Biochemist: The target is large ribosomal subunit protein bL17 from Chloroflexota, and the binder is a nanobody. Residues are numbered sequentially along each chain.
Target sequence: MRHRVAGKKLNRSSGHRRALFRNLVSAVIYHERIETTEAKARAVRRHVEKLITLAKRGLAAEKEDPARGVHARRLAAARLNRWVTEPDGTRVDLVRKLFDEIAPRYMDRPGGYTRIIKLGPRKGDAAPMAILELVEE
Starting nanobody: QVQLQESGGGLVQPGGSLRLSCAASGSIASAFLVGWYRQAPGKQRELVAAITGSGNIYYADSVKGRFTISRDNAKNTVYLQMNSLKPEDTAVYYCTALGYGTPKDYWGQGTQVTVSS

Predicted complex (target, then binder):
Amino acid sequence: MRHRVAGKKLNRSSGHRRALFRNLVSAVIYHERIETTEAKARAVRRHVEKLITLAKRGLAAEKEDPARGVHARRLAAARLNRWVTEPDGTRVDLVRKLFDEIAPRYMDRPGGYTRIIKLGPRKGDAAPMAILELVEE
Amino acid sequence: QVQLQESGGGLVQPGGSLRLSCAASGSIASAFLVGWYRQAPGKQRELVAAITGSGNIYYADSVKGRFTISRDNAKNTVYLQMNSLKPEDTAVYYCTALGYGTPKDYWGQGTQVTVSS
């Protein structure tokens, strides 16, 4: 276990870290793949998979109690940039995409909705790079 | 829908060169990734070279310094220049274009490269 003072490096500046993860998680929901460092890909993967699980559970629960579907959407909205504006001016609701497009793909999969593809070091600083993407199903 | 067609494969002696081309039926300028994978008999498909949408270029360790990936967006074409070929480079080479969002990943049919005396 990492020492608690250092924690995981990702929580040392919680405001900046939350903004970074919100943006990266939102990018994965919107683009369904990102190129980033291996370290960021691993950290973001956990958050993306939790969001997909939350949406799957909300979709299942709302069949019996619609208020549980509303609650799940509210929880997801707290973790995403709600809107992405496309070049043509169209606005995409990422909560709607998560619940209506992404999560339904994985209802029969117990987990593992993402994969990391290592790309190797980038030119310049040689940072180890990776693709984080949603698996196709 | 984008279709990918490879060409330029064939039989070559060790130390020789080949240039693979991949023609796309539509624009690949905004793809998340364009690149080349290969698969030798009995082995898993492996990434050979890629150009990502951010402009970064990646090579497998086994081909660095010998292979060069490039693209011509005006022609919707991706190239792989393969120099100093070795028998270990023998494989079927696949062109790929990976999209953003929900676009499907596009793969060519593959072109055989055989490096043999």
Structures and verdicts alike are computed, not measured: each call on binding is a prediction that rests on how a modelled interface scores. The first step combines A29S, F32L, G99P and Y100F. Any binding benefit from the four together?

Structural biologist: None; the set is a large predicted liability, and the incumbent stays as the starting design. There, F32 in CDR1 lies against target R33, I34, E35 and I131. In CDR3, the backbone of G99 hydrogen-bonds to target R33, and Y100 packs against target H31. A29 has no steady contact. With all four mutations, the model no longer settles on a way to dock. The contacts don't say which one is to blame.

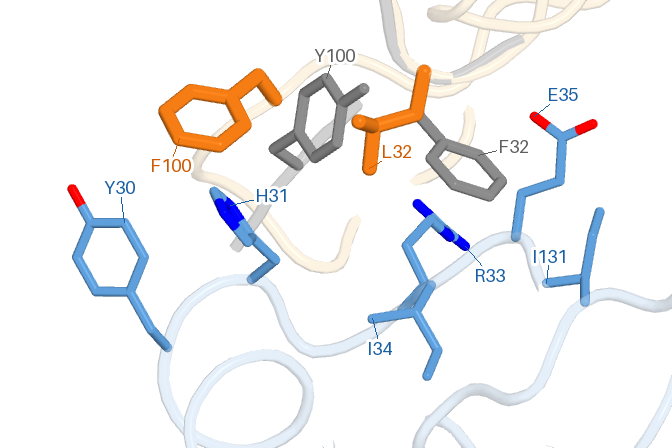
Nanobody mutations F32L and Y100F, old side chains gray and new ones orange, laid onto the earlier pose beside target residues Y30, H31, R33, I34, E35 and I131 in blue. In every panel, a dashed line is a polar contact in that particular model; the discussion ignores those that don't recur across predictions.

Biochemist: The next step is a single mutation in CDR2, Y58L. Could you give me your best estimate of whether it strengthens, weakens or preserves binding?

Structural biologist: Weakens, by this estimate, and by a wide margin, so the incumbent stands. Y58 hydrogen-bonds to target E35 and packs on E35, L119 and M129. With L58, no reliable docking is predicted. Leucine is greasy enough for L119 and M129, but it has neither a hydroxyl nor an aromatic ring, which probably explains the loss.

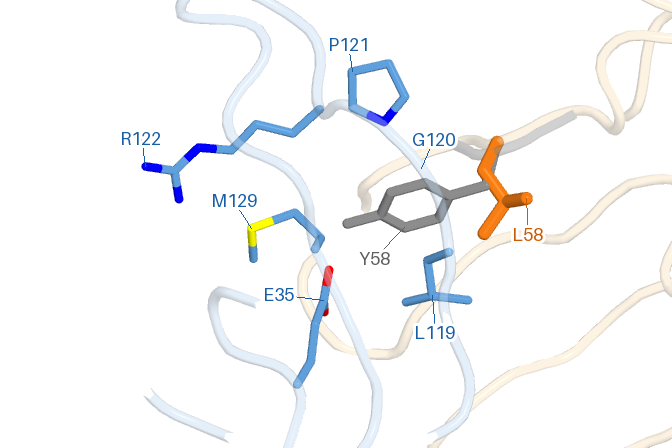
Y58L laid onto the earlier pose, with target residues E35, L119, G120, P121, R122 and M129.

Biochemist: Now L33I in CDR1 with Y100F in CDR3. If both were made, would you call the result a stronger or weaker binder?

Structural biologist: Weaker, and the predicted drop is large. The incumbent is unchanged. L33 makes only slight contact with target I131, while Y100 packs on H31. Both replacements are conservative: isoleucine is as greasy as leucine, and phenylalanine keeps the ring. Even so, the predicted docking becomes unreliable. The contacts don't account for so big a fall, and the two mutations can't be separated.

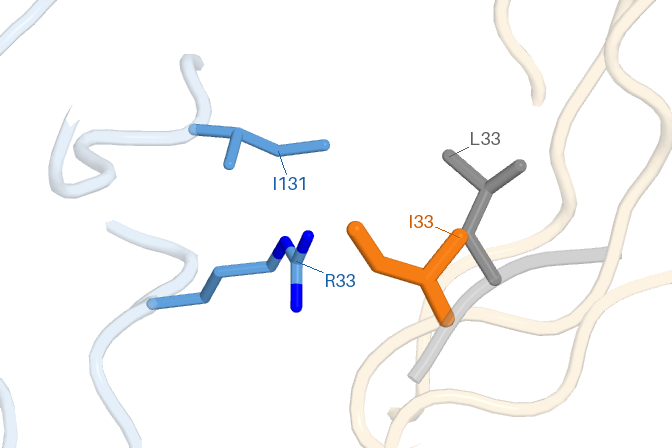
L33I beside target residues R33 and I131.

Biochemist: This step joins L33N in CDR1, T52S and Y58G in CDR2, and Y100E in CDR3. Any binding benefit?

Structural biologist: None is predicted; it's a severe liability, and the incumbent holds. T52 and Y58 both hydrogen-bond to target E35, and Y58 also covers L119 and M129. L33 grazes I131, and Y100 packs on H31. The quadruple variant has no dependable pose. Y58G strips away a whole aromatic side chain, a likely contributor, though the other three changes could matter too.

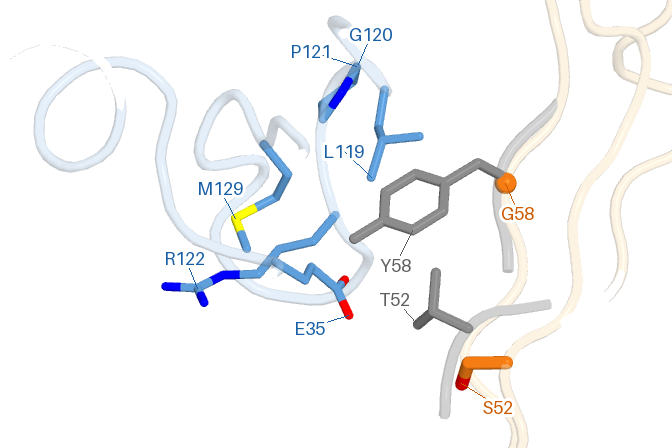
Y58G and T52S laid onto the earlier pose, with target residues E35, L119, G120, P121, R122 and M129.

Biochemist: D105S comes next, alone, in CDR3. What's your best estimate: does it strengthen, weaken or preserve binding?

Structural biologist: Strengthens, by this estimate, and by a large margin. D105S is carried forward in the new incumbent. D105 forms a salt bridge with target R33 but also sits close to E136, another negative charge. S105 gives up the salt bridge, and its backbone hydrogen-bonds to E136. Nearby, the backbones of T102 and P103 gain hydrogen bonds to R33, and P103 packs on L134. Relief of the repulsion from E136 probably outweighs the lost salt bridge.

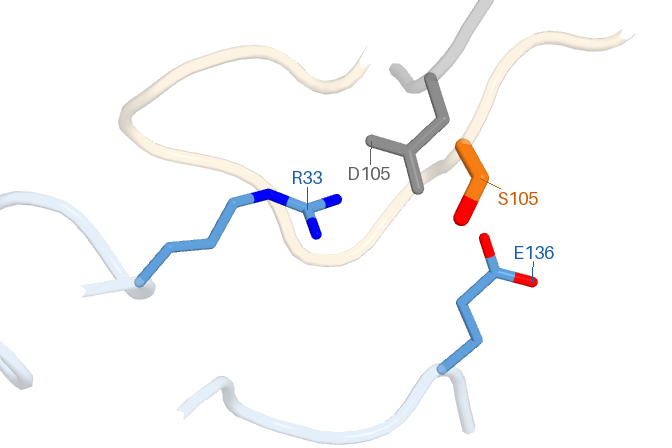
D105S beside target residues R33 and E136.

Biochemist: On that background, take A31L and F32L in CDR1 with L98K and G99S in CDR3. Would you call the result a stronger or weaker binder?

Structural biologist: Stronger, by a clear predicted margin, so all four mutations join the incumbent. L32 keeps contact with target R33 and I131 but loses I34 and E35. L31, like A31, touches nothing steadily. Residue 99 keeps its backbone hydrogen bond to R33. The clearest gain is at 98: leucine only packs on R33, whereas K98 packs on R33 and I131 and forms a salt bridge with E133. That opposite-charge pairing may outweigh having R33 close by, but the four changes arrive together, so K98 can't take sole credit. Elsewhere, L33 now packs on I131, Y58 on G120 and K104 on E136.

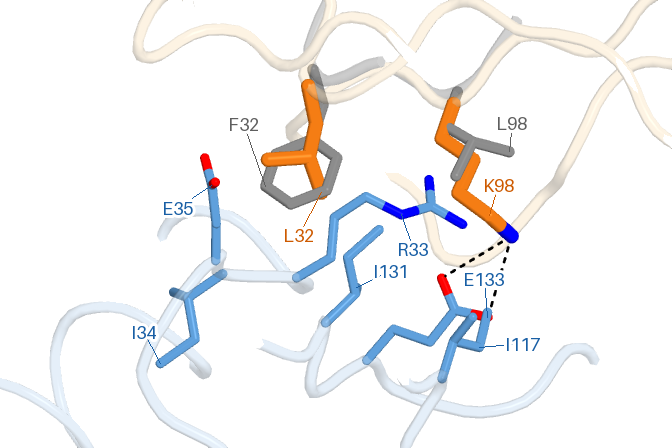
F32L and L98K beside target residues R33, I34, E35, I117, I131 and E133.

Biochemist: G101I is a lone mutation in CDR3. Any binding benefit?

Structural biologist: None; it's predicted to be strongly harmful, and the incumbent stays. The backbone of G101 hydrogen-bonds to the backbone of target H31. With I101, the model finds no trustworthy pose. Glycine has no side chain, so the likeliest problem is isoleucine's bulk at a close backbone contact.

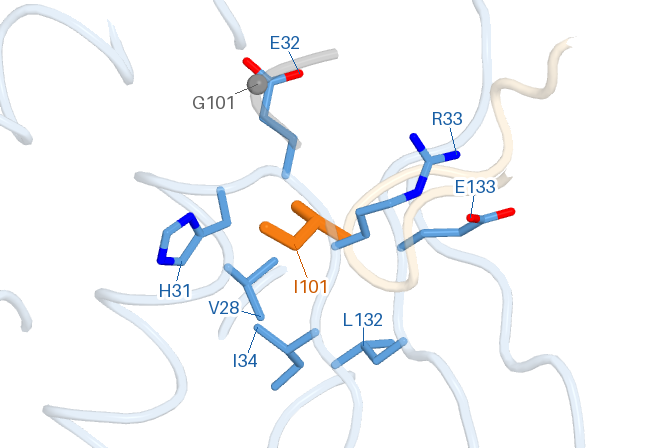
G101I laid onto the earlier pose, with target residues V28, H31, E32, R33, I34, L132 and E133.

Biochemist: Next, N56Q in CDR2 with K98T in CDR3. Does the pair strengthen, weaken or preserve binding, as best you can estimate?

Structural biologist: Weakens, by this estimate, and heavily; the incumbent remains. The nanobody shifts on the target. N56 hydrogen-bonds to target E35, but Q56 reaches the backbone of P121 and packs on R122 instead. T98 hydrogen-bonds to R33 and packs on H31, yet being uncharged it can't replace K98's salt bridge with E133, a probable cost. T52 loses its hydrogen bond to E35, and L32 loses R33 and I131. New contacts from L33 to R33, and from Y37 to I117 and E133, don't make up for it in the prediction.

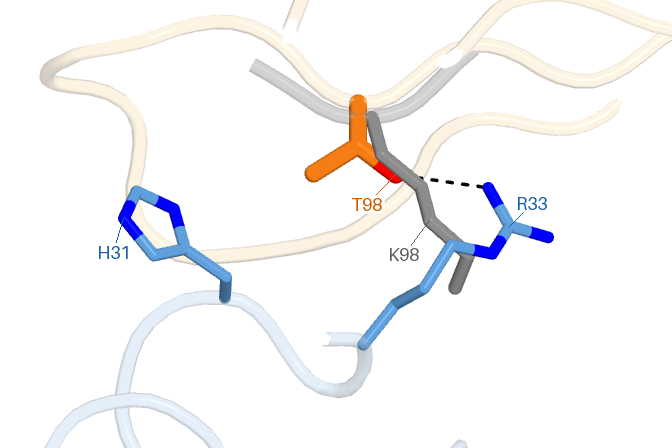
K98T, with the old binder laid onto the new pose, beside target residues H31 and R33.

Biochemist: This step has Y58F in CDR2 and S99R, G101Y and K104R in CDR3. Stronger or weaker, if all four were made?

Structural biologist: Weaker, by a large predicted margin, with the incumbent kept. Y58 hydrogen-bonds to target E35 and packs along L119 to R122 and on M129. The backbones of S99 and K104 hydrogen-bond to R33, K104 also packs on E136, and G101 pairs with the backbone of H31. None of this is reliably retained. G101Y puts a large ring where there was no side chain, a plausible cause, but the step doesn't isolate it.

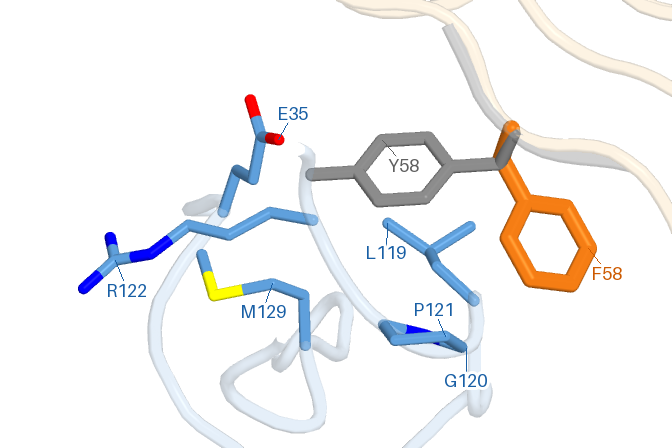
Y58F laid onto the earlier pose, with target residues E35, L119, G120, P121, R122 and M129.

Biochemist: Consider S54D in CDR2 with K98S, Y100L and T102A in CDR3. Any binding benefit?

Structural biologist: No, a marked loss is predicted, and the incumbent is untouched. The nanobody docks differently. S54 hydrogen-bonds to target E35, while D54 turns to R122 and the backbone of K123. S98 hydrogen-bonds to R33 but, without lysine's charge, loses the salt bridge with E133, which likely hurts. L100 no longer holds H31, and the backbone hydrogen bond at 102 moves from R33 to H31. The blame can't be divided among the four.

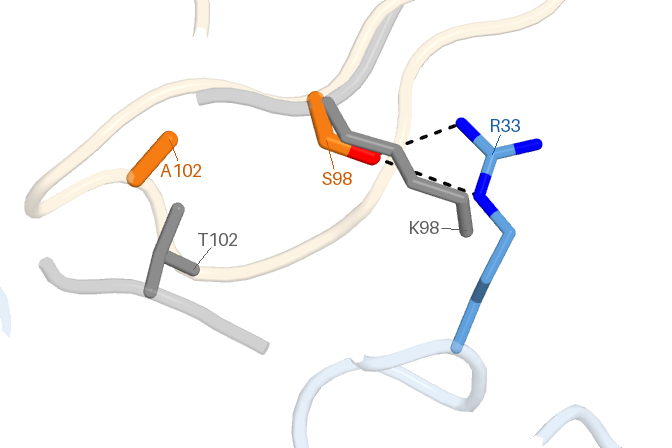
K98S and T102A, with the old binder laid onto the new pose, beside target residue R33.

Biochemist: Now L33I in CDR1, Y58F in CDR2, and Y100F and S105N in CDR3. Would you estimate that binding is strengthened, weakened or preserved?

Structural biologist: Weakened, by this estimate, and greatly, so the incumbent carries on. L33 packs on target I131 and Y100 on H31. S105 hydrogen-bonds to R33, and its backbone to E136. The variant yields no convincing pose. Y58F keeps the ring but drops the hydroxyl, so its side chain can no longer hydrogen-bond to E35. That may contribute, alongside three other changes.

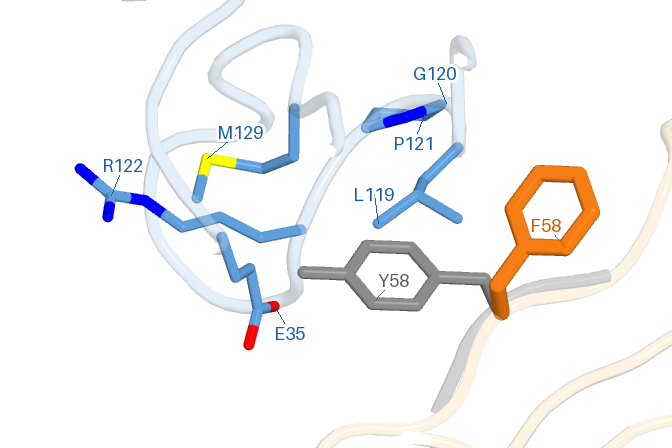
Y58F laid onto the earlier pose, with target residues E35, L119, G120, P121, R122 and M129.

Biochemist: Two neighbors in CDR2 change here, T52D and G53S. Does that make a stronger or weaker binder?

Structural biologist: Weaker; the predicted loss is large and the incumbent stays. T52 hydrogen-bonds to target E35 and packs on it, while G53 only brushes that residue. The model can't place the double mutant with confidence. D52 brings a negative charge up to the negative E35, so repulsion is a reasonable inference. The part played by S53 is unclear.

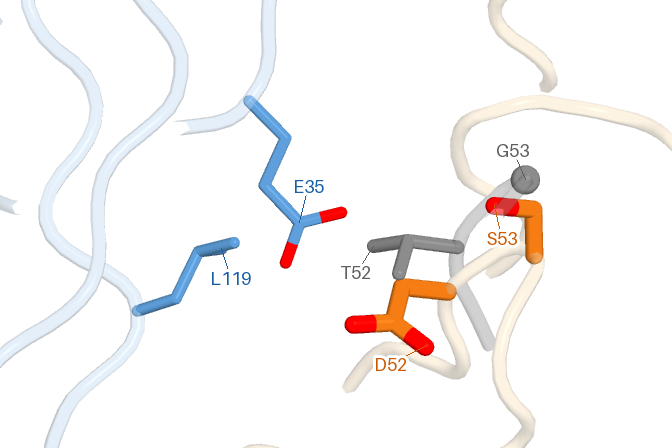
T52D and G53S beside target residues E35 and L119.

Biochemist: L32W in CDR1 is paired with G101D in CDR3. Any binding benefit?

Structural biologist: None; the pair is a serious predicted liability, and the incumbent is retained. L32 packs on target R33 and I131, and G101 makes its backbone pairing with H31. Neither contact is dependably predicted afterwards. G101D again adds a side chain where glycine has none, which may be the trouble, but the much larger W32 could be at fault as well.

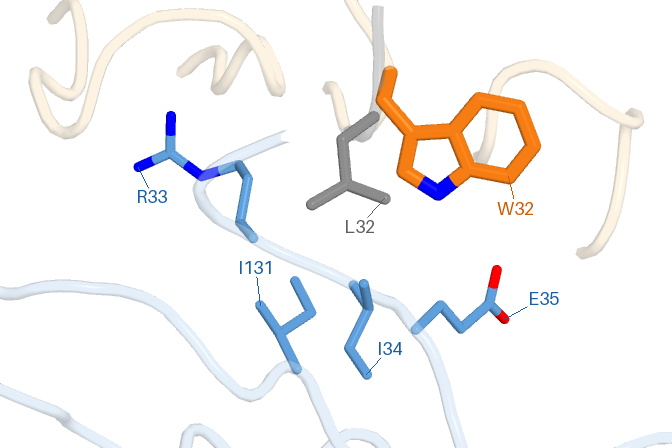
L32W laid onto the earlier pose, with target residues R33, I34, E35 and I131.

Biochemist: Take T52N in CDR2 with S99A in CDR3. Your best estimate: strengthens, weakens or preserves?

Structural biologist: Weakens, by this estimate, and substantially. The incumbent holds. The mutated positions look intact: N52 still hydrogen-bonds to target E35 and packs on it, and the backbone of A99 still hydrogen-bonds to R33. The losses are next door, where S54 and N56 drop their hydrogen bonds to E35 and Y58 leaves G120. L33 gains L119. Less polar contact with the charged E35 probably matters, but neither mutation can be singled out.

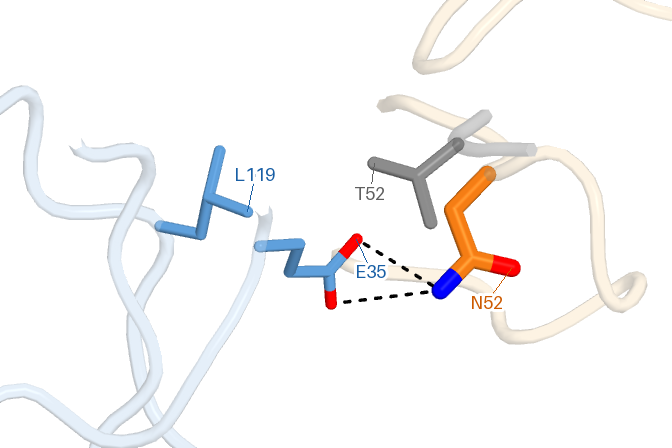
T52N beside target residues E35 and L119.

Biochemist: G53N in CDR2 goes with S99P in CDR3. Would the result be a stronger or weaker binder?

Structural biologist: Stronger, by a clear predicted margin, and both mutations enter the incumbent. The contacts don't explain why. N53 has no steady contact with the target, where G53 just brushed E35. P99 keeps the backbone hydrogen bond to R33, and K98 even loses its packing on I131. P99 also featured in the first step's failed set, so its effect may depend on its surroundings.

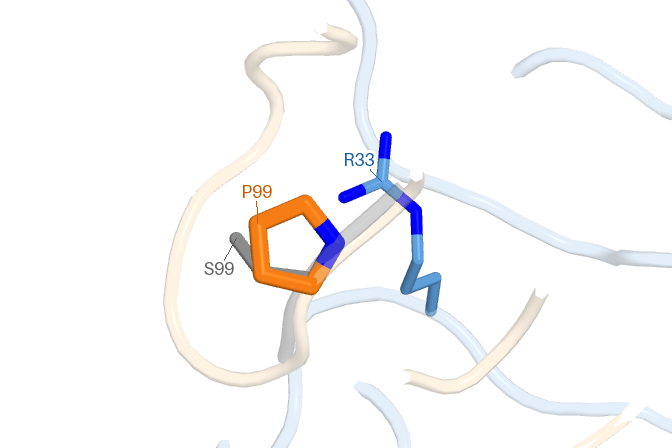
S99P beside target residue R33.

Biochemist: This one spans L33V in CDR1, T52P and S54I in CDR2, and S105T in CDR3. Any binding benefit?

Structural biologist: None; a large loss is predicted, so the incumbent remains. L33 packs on target I131, T52 and S54 hydrogen-bond to E35, and S105 hydrogen-bonds to R33 and, through its backbone, to E136. The variant has no credible docked pose. P52 and I54 lack the polar side chains that T52 and S54 offer E35, a likely part of the problem. V33 and T105 are milder changes, but can't be cleared.

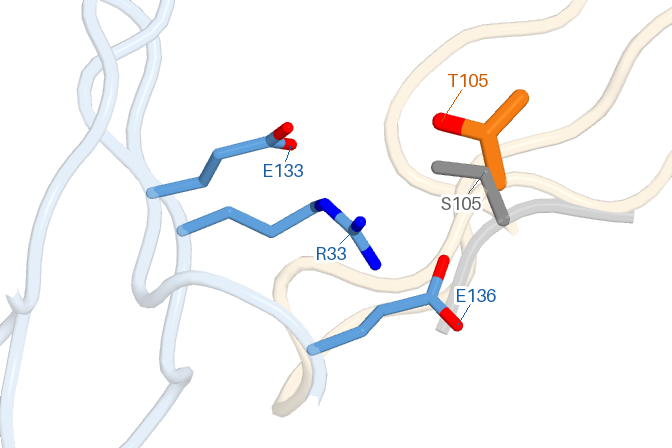
S105T laid onto the earlier pose, with target residues R33, E133 and E136.

Biochemist: Here T52I and Y58A in CDR2 meet K98N and P103Q in CDR3. Strengthens, weakens or preserves?

Structural biologist: Weakens, by this estimate, again by a wide margin, and the incumbent is unchanged. T52 and Y58 hydrogen-bond to target E35, and K98 has its salt bridge with E133. P103 packs on R105, L134 and E136, while its backbone hydrogen-bonds to R33. The model can't reproduce this interface with any confidence. I52 and A58 have no polar side-chain group for E35, and N98 has no charge for E133, so the combined loss is unsurprising, though not assignable to one position.

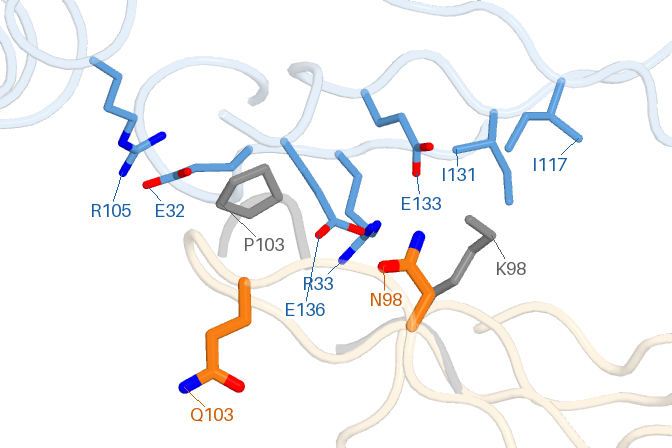
P103Q and K98N laid onto the earlier pose, with target residues E32, R33, R105, I117, I131, E133 and E136.

Biochemist: Which design is the overall best, and what does it teach?

Structural biologist: It is the incumbent from the G53N and S99P step. Against the start it carries A31L, F32L, G53N, L98K, G99P and D105S, and it is predicted to be far better, with a confidently modelled interface.
Final nanobody: QVQLQESGGGLVQPGGSLRLSCAASGSIASLLLVGWYRQAPGKQRELVAAITNSGNIYYADSVKGRFTISRDNAKNTVYLQMNSLKPEDTAVYYCTAKPYGTPKSYWGQGTQVTVSS

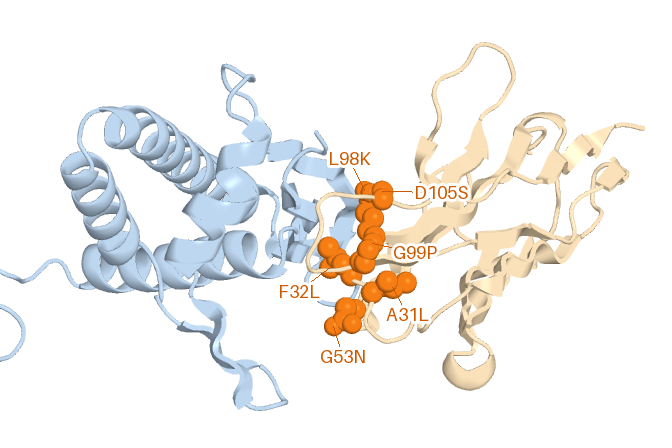
The whole final complex, target in pale blue and nanobody in pale orange, with the side chains that differ from the start as orange spheres.

Biochemist: So what does this target want from a binder?

Structural biologist: The predictions favor matching its charges and keeping the close backbone contacts clear. Target E35 wants a cluster of uncharged polar side chains, supplied by T52, S54, N56 and Y58. Y58 also needs its ring for the surface from L119 to R122 and M129; leucine alone there is predicted to be very costly. Avoid acid facing E35, though T52D and S54D were tried only in company.

In CDR3, the predictions favor a small, uncharged S105 near E136; replacing aspartate there is a large gain on its own. They also favor lysine at 98, facing E133, although it arrived with other changes and its replacements were never tested alone. Keep G101 bare beside H31: isoleucine alone is predicted to ruin the fit, and aspartate and tyrosine appear only in losing sets. Leave the backbones of 99 and 102 to 104 free to hydrogen-bond to R33; proline at 99 is compatible with that in the best design.

Greasy L32 and L33 suit I131, and Y100 suits H31. Their substitutes always came with other mutations, so keeping them is the cautious choice, not a proven rule.